# Substitutions in a minibinder against a DUF2478 domain-containing protein

The target was a DUF2478 domain-containing protein from a Spirochaetota bacterium, and the sequence used may cover only one of its domains. Its binding site spanned strands, loops and parts of helices, mixing charged side chains with nonpolar ones.

Target sequence: MVYLISGKRDEGKTTKLKQLSEDQKKAFGFIAEKIHDCGRVTTYNLVNINNQETCVLARLASLPLQEGWGEDFTHGPFRFSYSGFKWARNLLSAAIEAGGKVFFIDELGKLELNGKGHSDLIKEALKTGMNLYISIRDVNVEDAVKTFGIGDYTIIEVD

The starting design was a minibinder of 63 residues in three helices: MKSAAELFRESIEAYGGDASDEELENALVEALIRAGDPRWKEIQKRVDDMIAVDVEEEIEKLQ

The two are predicted to dock like this:
């Protein structure tokens, strides 16, 4: 079953994903964490729901990059690390190997609608038959259902 | 070398018209930094002080 956690703001969606994950006996997946400095978001981290480990996904293009950053691409004012997306895909692989039943994905956005970011992860997760919880801005729901061919889903609105 | 206005436009196109005020402010400051325009410091200070920034007006001043 696919649950689309729909809302107008990312903060409410991530909070709802965390709440829903706490209701599960054993949840797999990741959430996105915003890091602020001087009133601006400078970094996005991915956080493993299971063990709270983190991986840097994106940083402002003007900021120094970590040693070992590797290949990246620019989206908006941020550089996004391919290794960060691979880290997330490894979480799905580990969940599958562990016989996981529930997987959390924060988030499906414009990158994924264009075949980038978590797009391949989402496609693979949909094939597993796991219960998926996916955060998404309300304006993107119709496009996501069409793009990924999601036939059976429930919308959970965050207001 | 791209101007701050060009860099800002490229950044906000990624949001497809769906950018929040926070995202617009971040894109403005980053465009100014990348263009070497020292006005990013003034804009950043207004953001730090939670003073509203009219991003459209600031971009117009750069052209």
């Amino acid at each position: 079953m696919v649950y689309l956690i729909s809302g107008k703001r990312d903060e409410g969606k991530t909070t709802k994903l965390k709440q829903l994950s706490e209701d599960q006996k054993k949840a797999f997946g990741f959430i996105a964490e915003k890091i602020h400095d001087c009133g601006r978001v400078t970094t996005y981290n991915l956080v493993n729901i299971n063990n709270q480990e983190t991986c840097v996904l994106a940083r402002l293009a003007s900021l120094p990059l970590q040693e070992g950053w590797g290949e990246d691409f620019t989206h908006g004012p941020f550089r996004f690390s391919y290794s960060g997306f691979k880290w997330a895909r490894n979480l799905l692989s580990a969940a599958i190997e562990a016989g996981g039943k529930v997987f959390f994905i924060d988030e499906l956005g414009k990158l994924e609608l264009n075949g980038k970011g978590h797009s391949d992860l989402i496609k693979e997760a949909l094939k597993t038959g796991m219960n998926l919880y996916i955060s998404i801005r309300d304006v993107n729901v119709e496009d996501a259902v069409k793009t990924f061919g999601i036939g059976d889903y429930t919308i959970i609105e965050v207001d | 070398m791209k101007s701050a206005a060009e860099l800002f436009r490229e950044s906000i196109e990624a949001y497809g018209g769906d950018a929040s005020d926070e995202e617009l402010e971040n894109a403005l400051v980053e465009a100014l930094i990348r263009a070497g325009d020292p006005r990013w410091k003034e804009i950043q200070k207004r953001v730090d002080d939670m003073i509203a920034v009219d991003v459209e007006e600031e971009i117009e001043k750069l052209q």

In the starting model, binder helix 1 lay along the target's His75, Gly76 and Pro77, and the loop after it reached the target's Arg137. Helices 2 and 3 both met the region around the target's Arg40. All structures here were computed, so every effect on binding should be read as a prediction and not as a measurement. Each step made one substitution in the binder, applied to the running best, meaning the best design up to that point.

Step 1. When Val29Lys was modeled, the complex with the target was destabilized. Val29, on binder helix 2, had rested against the target's Arg40. The variant could not be placed reliably, so its contacts were unknown, but a lysine here would probably have set one positive charge beside another. The starting design remained the running best.

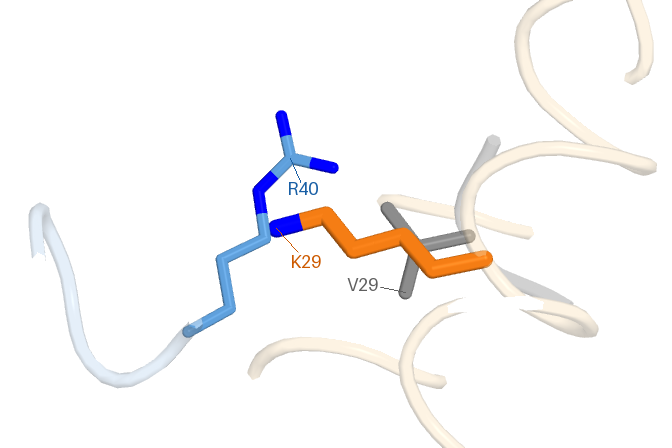
Val29Lys beside the target's Arg40, with the old side chain in gray, the new one in orange and the target residue in blue. Only one of the repeated predictions is pictured each time, with dashes for its possible hydrogen bonds; only those that persist from model to model count as bonds in the text.

Step 2. The Tyr15Met variant's predicted affinity appeared far lower than that of the running best. Tyr15, on binder helix 1, had lain against the target's Pro77, and with methionine no dependable binding arrangement emerged. Aromatic rings often stack well on proline, a fit that a flexible chain may have failed to reproduce.

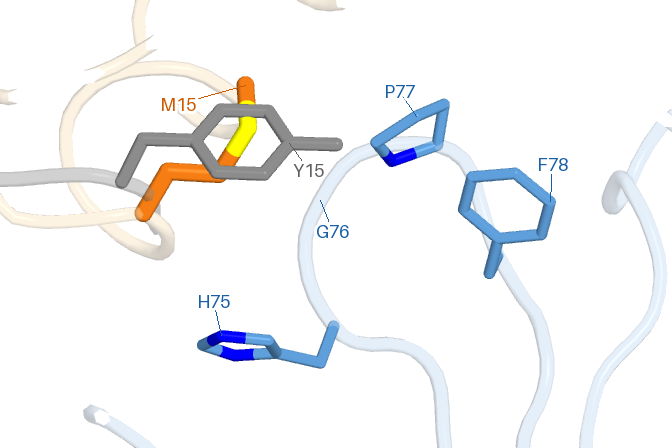
Tyr15Met with the target's His75, Gly76, Pro77 and Phe78.

Step 3. The Asn26Trp variant was assessed, and the computed verdict was strongly detrimental. On binder helix 2, Asn26 had packed against the target's Arg40 and hydrogen-bonded to both that residue and the backbone of Val41. The variant's placement was uncertain. A bulky indole presumably could neither fit the same space nor replace the small amide's bonds.

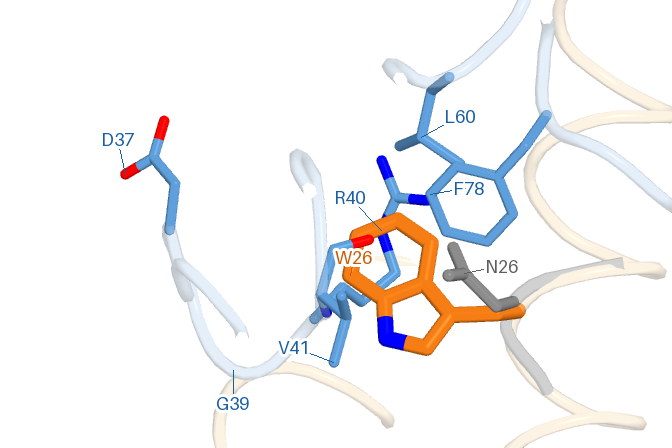
Asn26Trp laid onto the earlier design's pose, near the target's Gly39, Arg40, Val41 and Leu60.

Step 4. Against the running best, the Asp18Phe variant lost on predicted affinity. Asp18, in the loop after binder helix 1, had held the target's Arg137 through a salt bridge and a backbone hydrogen bond. Phenylalanine cannot form a salt bridge, which may be why the model settled on no convincing complex.

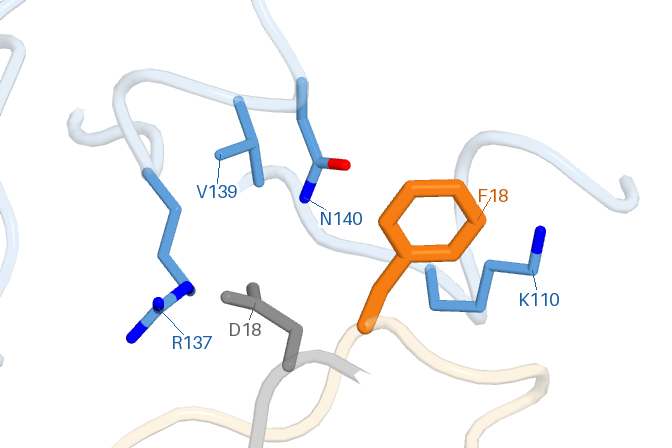
Asp18Phe among the target's Lys110, Arg137, Val139 and Asn140.

Step 5. As I read the prediction, Glu30Pro was a large loss for binding. From binder helix 2, Glu30 had formed a salt bridge with the target's Arg40, packed against Leu60 and Pro77, and hydrogen-bonded to the side chain and backbone of Ser62. The variant gave no trustworthy pose. Proline removed the charge and may also have distorted the helix, two effects this step could not separate.

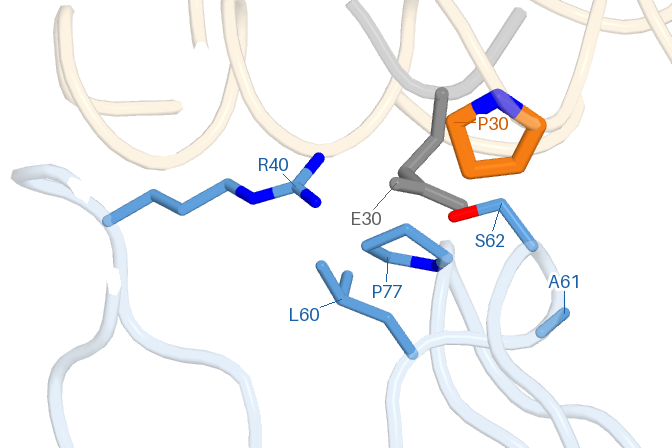
Glu30Pro facing the target's Arg40, Leu60, Ala61, Ser62 and Pro77.

Step 6. When Ser11His was modeled, the complex was stabilized. On binder helix 1, serine had touched only the target's Gly76, whereas the histidine ring also reached Pro77, plausibly covering that loop better. Elsewhere, the binder's Asp18 gained a salt bridge and its Ala19 a backbone hydrogen bond, both with the target's Arg9. Binder Glu22 settled against target Val41, while binder Glu30 lost its bond to the backbone of target Ser62. Ser11His was carried forward.

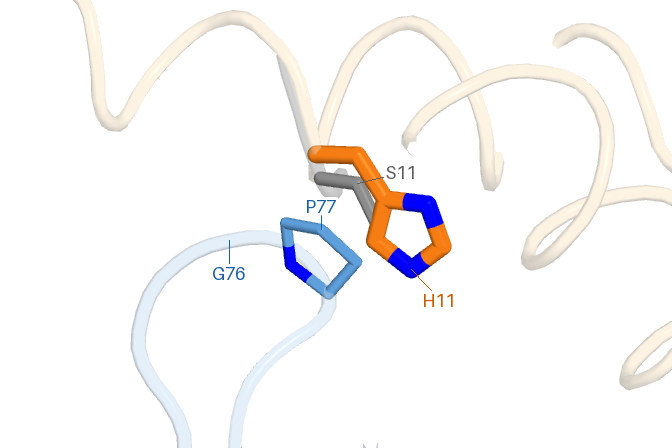
Ser11His next to the target's Gly76 and Pro77.

Step 7. For the Tyr15Ile variant, modeled affinity seemed much lower than for the new running best. The binder lost the ring that had covered the target's Pro77, and its position on the target became uncertain. Isoleucine is nonpolar but branched rather than flat, suggesting that hydrophobicity alone was not enough here.

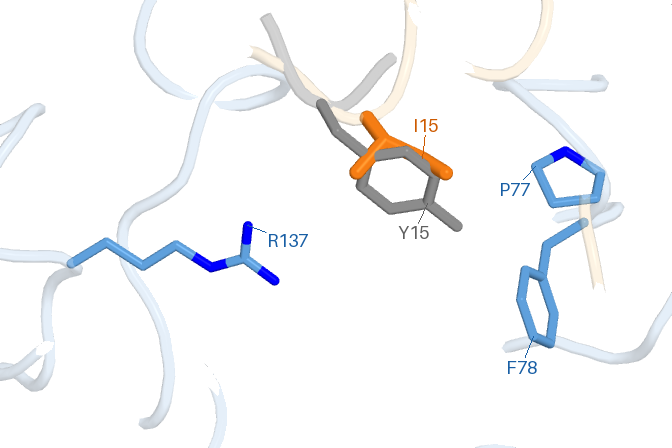
Tyr15Ile with the target's Pro77, Phe78 and Arg137.

Step 8. The Asp18Asn variant was evaluated, and the predicted verdict was detrimental. Asparagine in the binder loop kept the backbone hydrogen bond to the target's Arg137, but lost the salt bridges to Arg9 and Arg137 and the packing against Arg9 and Val139. Binder Glu22 also came near the like-charged target Glu11. Since asparagine nearly matches aspartate in shape, this result, like step 4, pointed to a need for negative charge.

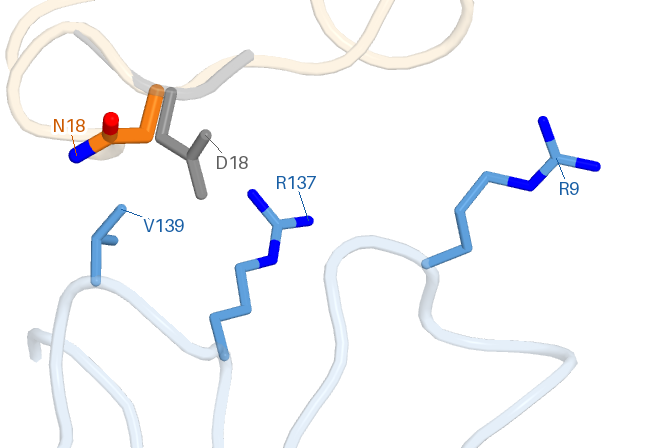
Asp18Asn near the target's Arg9, Arg137 and Val139.

Step 9. Set against the running best, the His11Tyr variant lost on computed affinity. The binder's histidine had covered the target's Gly76 and Pro77, while tyrosine yielded no reliable arrangement. Histidine had now outdone both a smaller and a larger residue, so its intermediate size may have suited this loop.

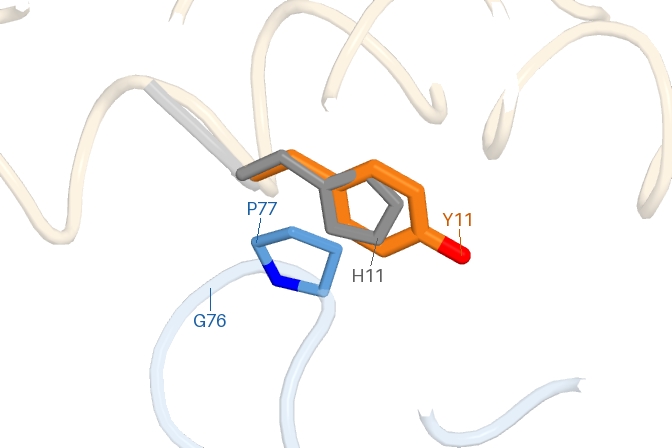
His11Tyr alongside the target's Gly76 and Pro77.

Step 10. The way I saw it, Glu25Val was a predicted gain for binding. Neither residue at this position on binder helix 2 made steady contact with the target, and the binder's Asn26, Gln44 and Val47 even stopped packing against the target's Arg40. The contacts did not explain the improvement. Glu25Val was kept, making Ser11His/Glu25Val the running best.

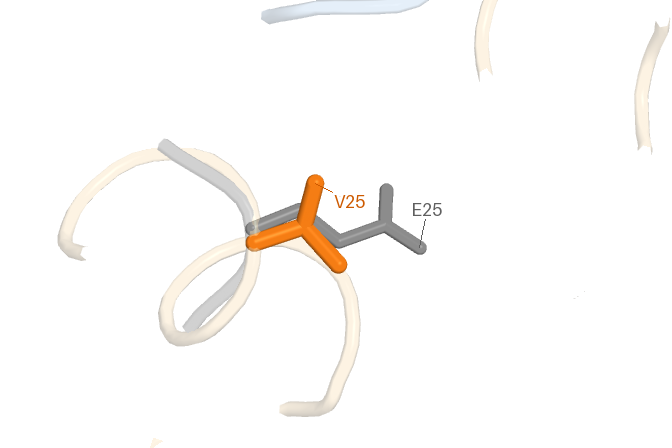
Glu25Val on the binder, with no target residue close enough to be drawn.

Step 11. When Asp48Met was modeled, the complex became less stable. On binder helix 3, aspartate had only grazed the target's Cys38, and methionine just brushed Gly39 instead. The binder's Val25, Asn26 and Gln44 gained packing against the target's Arg40, but binder Val47 lost its contact with target Gly39. Added packing thus did not guarantee a better design.

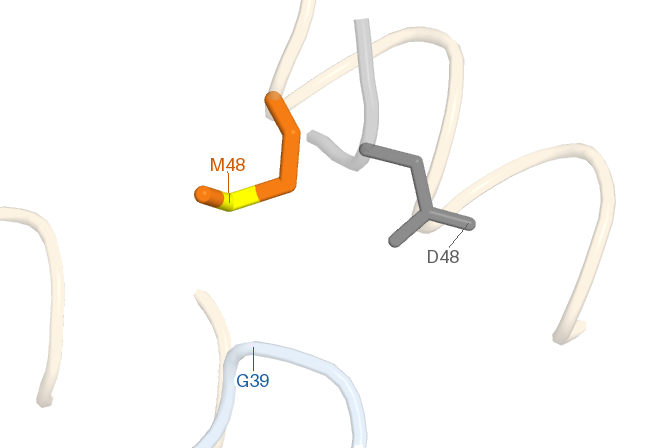
Asp48Met near the target's Gly39, with the old binder laid onto the new pose.

Step 12. Tyr15Met was tried again, and its predicted affinity appeared lower than that of the running best. This time methionine could be seen against the target's Pro77, with backbone hydrogen bonds to Arg9 and Arg137. However, binder Asp18 lost its backbone bond to target Arg137 and its contact with Val139. The new bonds may have come at the expense of the binder's neighboring loop.

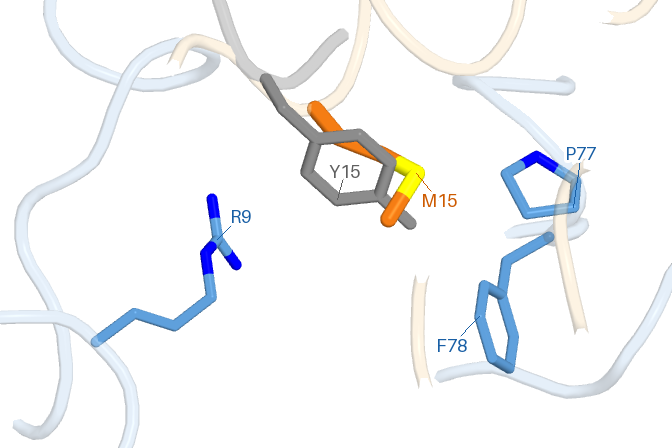
Tyr15Met with the target's Arg9, Pro77 and Phe78.

Step 13. Tyr15Phe was assessed next, and the computed verdict was strongly detrimental. Phenylalanine still lay against the target's Pro77 and added a backbone hydrogen bond to Arg137, while binder Ala14 gained one to target His75. These contacts did not account for the drop. Only a hydroxyl had been removed, which implied that tyrosine contributed something beyond its ring.

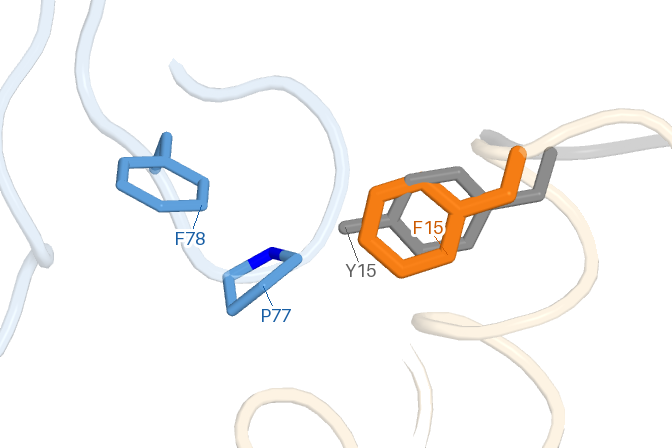
Tyr15Phe beside the target's Pro77 and Phe78.

Step 14. Against the running best, the Ser20Asp variant won on predicted affinity. In the binder loop, serine had leaned on the target's Arg9, whereas aspartate formed a salt bridge with Arg137. Binder Asp18 exchanged its own bridge to that arginine for one with target Lys110, and binder Ala14 gained a backbone hydrogen bond to target His75. Sharing the basic residues between two aspartates may have outweighed the approach of binder Glu22 to the like-charged target Glu11. Ser20Asp was carried forward.

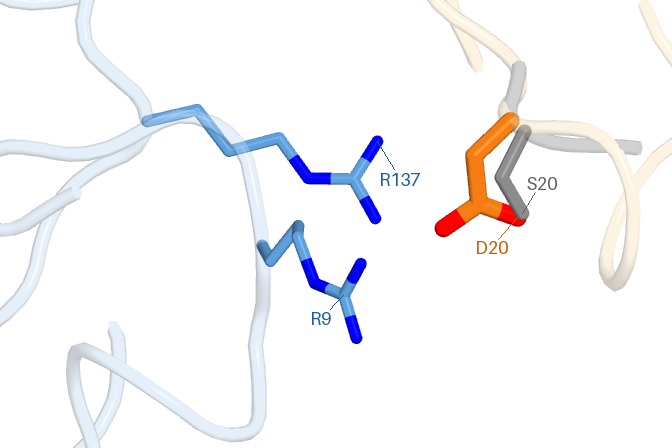
Ser20Asp with the target's Arg9 and Arg137.

Step 15. To my eye, Asp48Trp was a large loss for modeled binding. The binder traded a glancing contact with the target's Cys38 for one with Gly39, whose backbone gained a hydrogen bond from binder Gln44. Meanwhile, binder Asn26 lost its hydrogen bond and packing with target Arg40, and binder Ala14 lost its bond to target His75. The large ring apparently disturbed other contacts while adding little of its own.

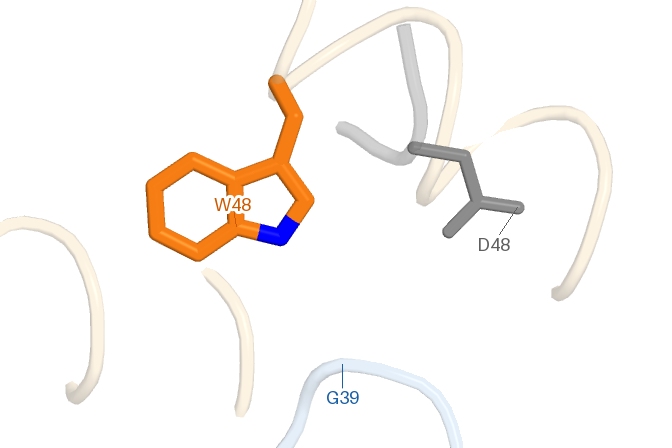
Asp48Trp by the target's Gly39, with the old binder laid onto the new pose.

Step 16. When Tyr15Phe was modeled again, now alongside Asp20, the complex was greatly destabilized. The ring stayed on the target's Pro77, but binder Asp18 lost its salt bridge to target Lys110. Binder Glu22 moved away from target Glu11, which did not rescue the variant. A second large drop on a different background strengthened the inference that the hydroxyl mattered, though its role remained unclear.

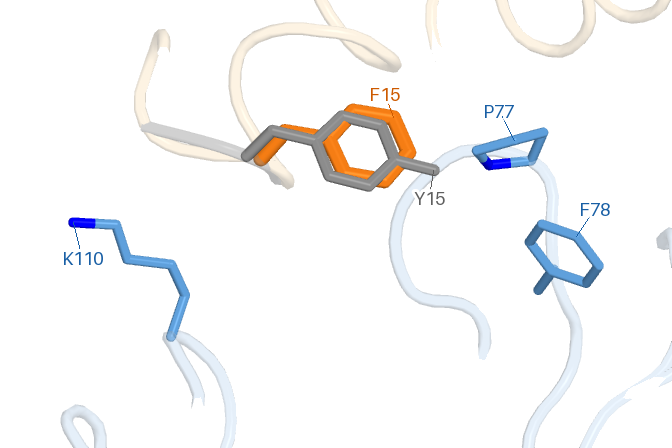
Tyr15Phe with the target's Pro77, Phe78 and Lys110.

Step 17. The Asp48Phe variant's computed affinity looked far lower than that of the running best. Phenylalanine packed against the target's Gly39, and new packing appeared elsewhere on Arg40 and Leu60. Yet binder Val47 left target Gly39, binder Asn26 stopped packing against target Arg40, and binder Gln44 lost its bond to the backbone of target Cys38. As with methionine and tryptophan, a larger nonpolar residue seemed to rearrange the interface unfavorably, although the missing charge could also have mattered.

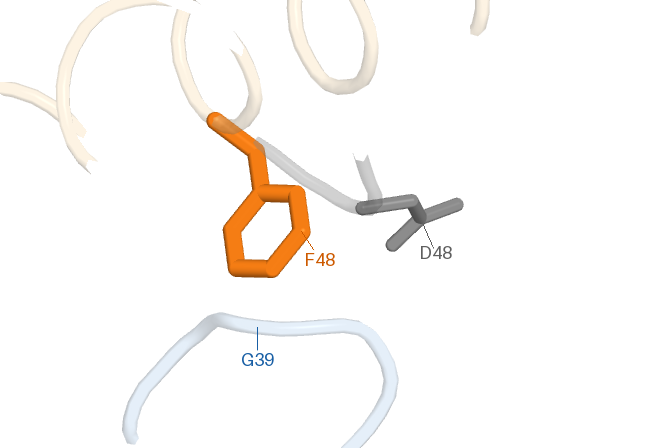
Asp48Phe and the target's Gly39, with the old binder laid onto the new pose.

Step 18. Glu30Gln was evaluated, and the predicted verdict was severely detrimental. The binder's glutamate had paired with the target's Arg40, hydrogen-bonded to Ser62 and lain against Leu60 and Pro77, whereas the variant could not be positioned with confidence. Glutamine has a similar size and suits a helix, so the lost charge was the likeliest cause, and it probably contributed in step 5 too.

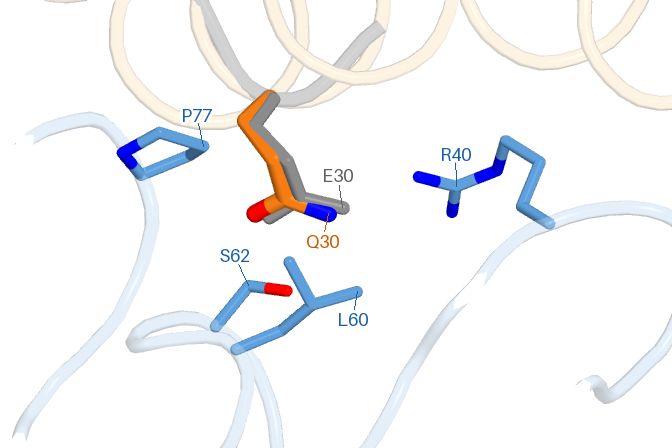
Glu30Gln laid onto the earlier design's pose, with the target's Arg40, Leu60, Ser62 and Pro77.

Step 19. Compared with the running best, the Ile33Tyr variant lost heavily on predicted affinity. On binder helix 2, isoleucine had only skimmed the target's Ser62. Tyrosine pressed against both Ala61 and Ser62, and the binder shifted. Its helix 1 gained contacts with the target's Gly76, Arg9 and Phe78, but binder Ala14 lost its bond to target His75, and binder Asp18 lost its bonds to target Lys110 and Arg137. The extra bulk probably pushed the binder out of a better arrangement.

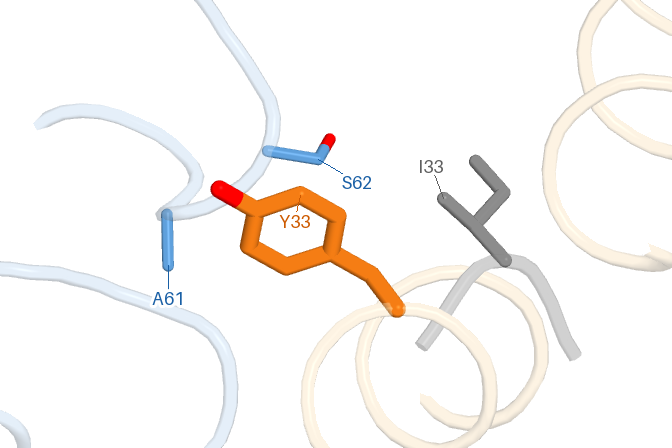
Ile33Tyr next to the target's Ala61 and Ser62.

The best design overall was Ser11His/Ser20Asp/Glu25Val, which had a confidently modeled interface and was predicted to bind far better than the start.

Final sequence: MKSAAELFREHIEAYGGDADDEELVNALVEALIRAGDPRWKEIQKRVDDMIAVDVEEEIEKLQ

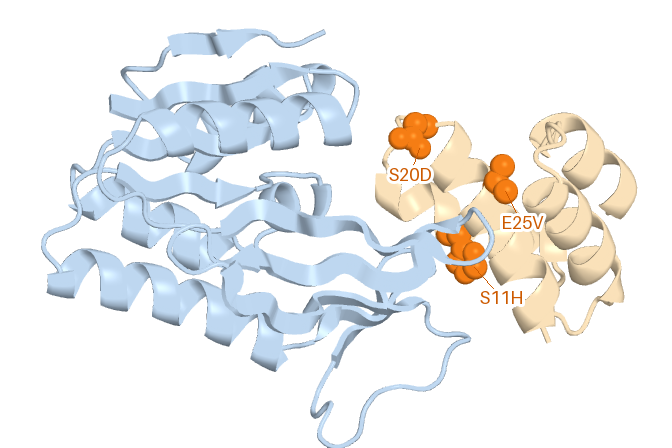
The whole final complex, with the target in pale blue, the binder in pale orange and the side chains changed by Ser11His/Ser20Asp/Glu25Val as orange spheres.

The predictions favored a binder that met this target's basic residues with acidic ones. In the final model, binder Asp18 paired with target Lys110, binder Asp20 and Glu23 with target Arg137, and binder Glu30 with target Arg40. The binder's Asn26, Val29 and Gln44 also surrounded that last arginine, with a small amide preferred to tryptophan at position 26 and a nonpolar residue to lysine at 29. Over the target's Gly76 and Pro77, the models favored histidine at binder position 11 and specifically tyrosine at 15. Valine was preferred to glutamate at 25 for reasons the contacts did not reveal.

The predictions argued against neutralizing binder positions 18 or 30, even with the matching amide, and against replacing Tyr15, even with phenylalanine. They also disfavored extra bulk where the binder only lightly touched the target: isoleucine did better than tyrosine at position 33, and aspartate did better than every large nonpolar residue tried at 48.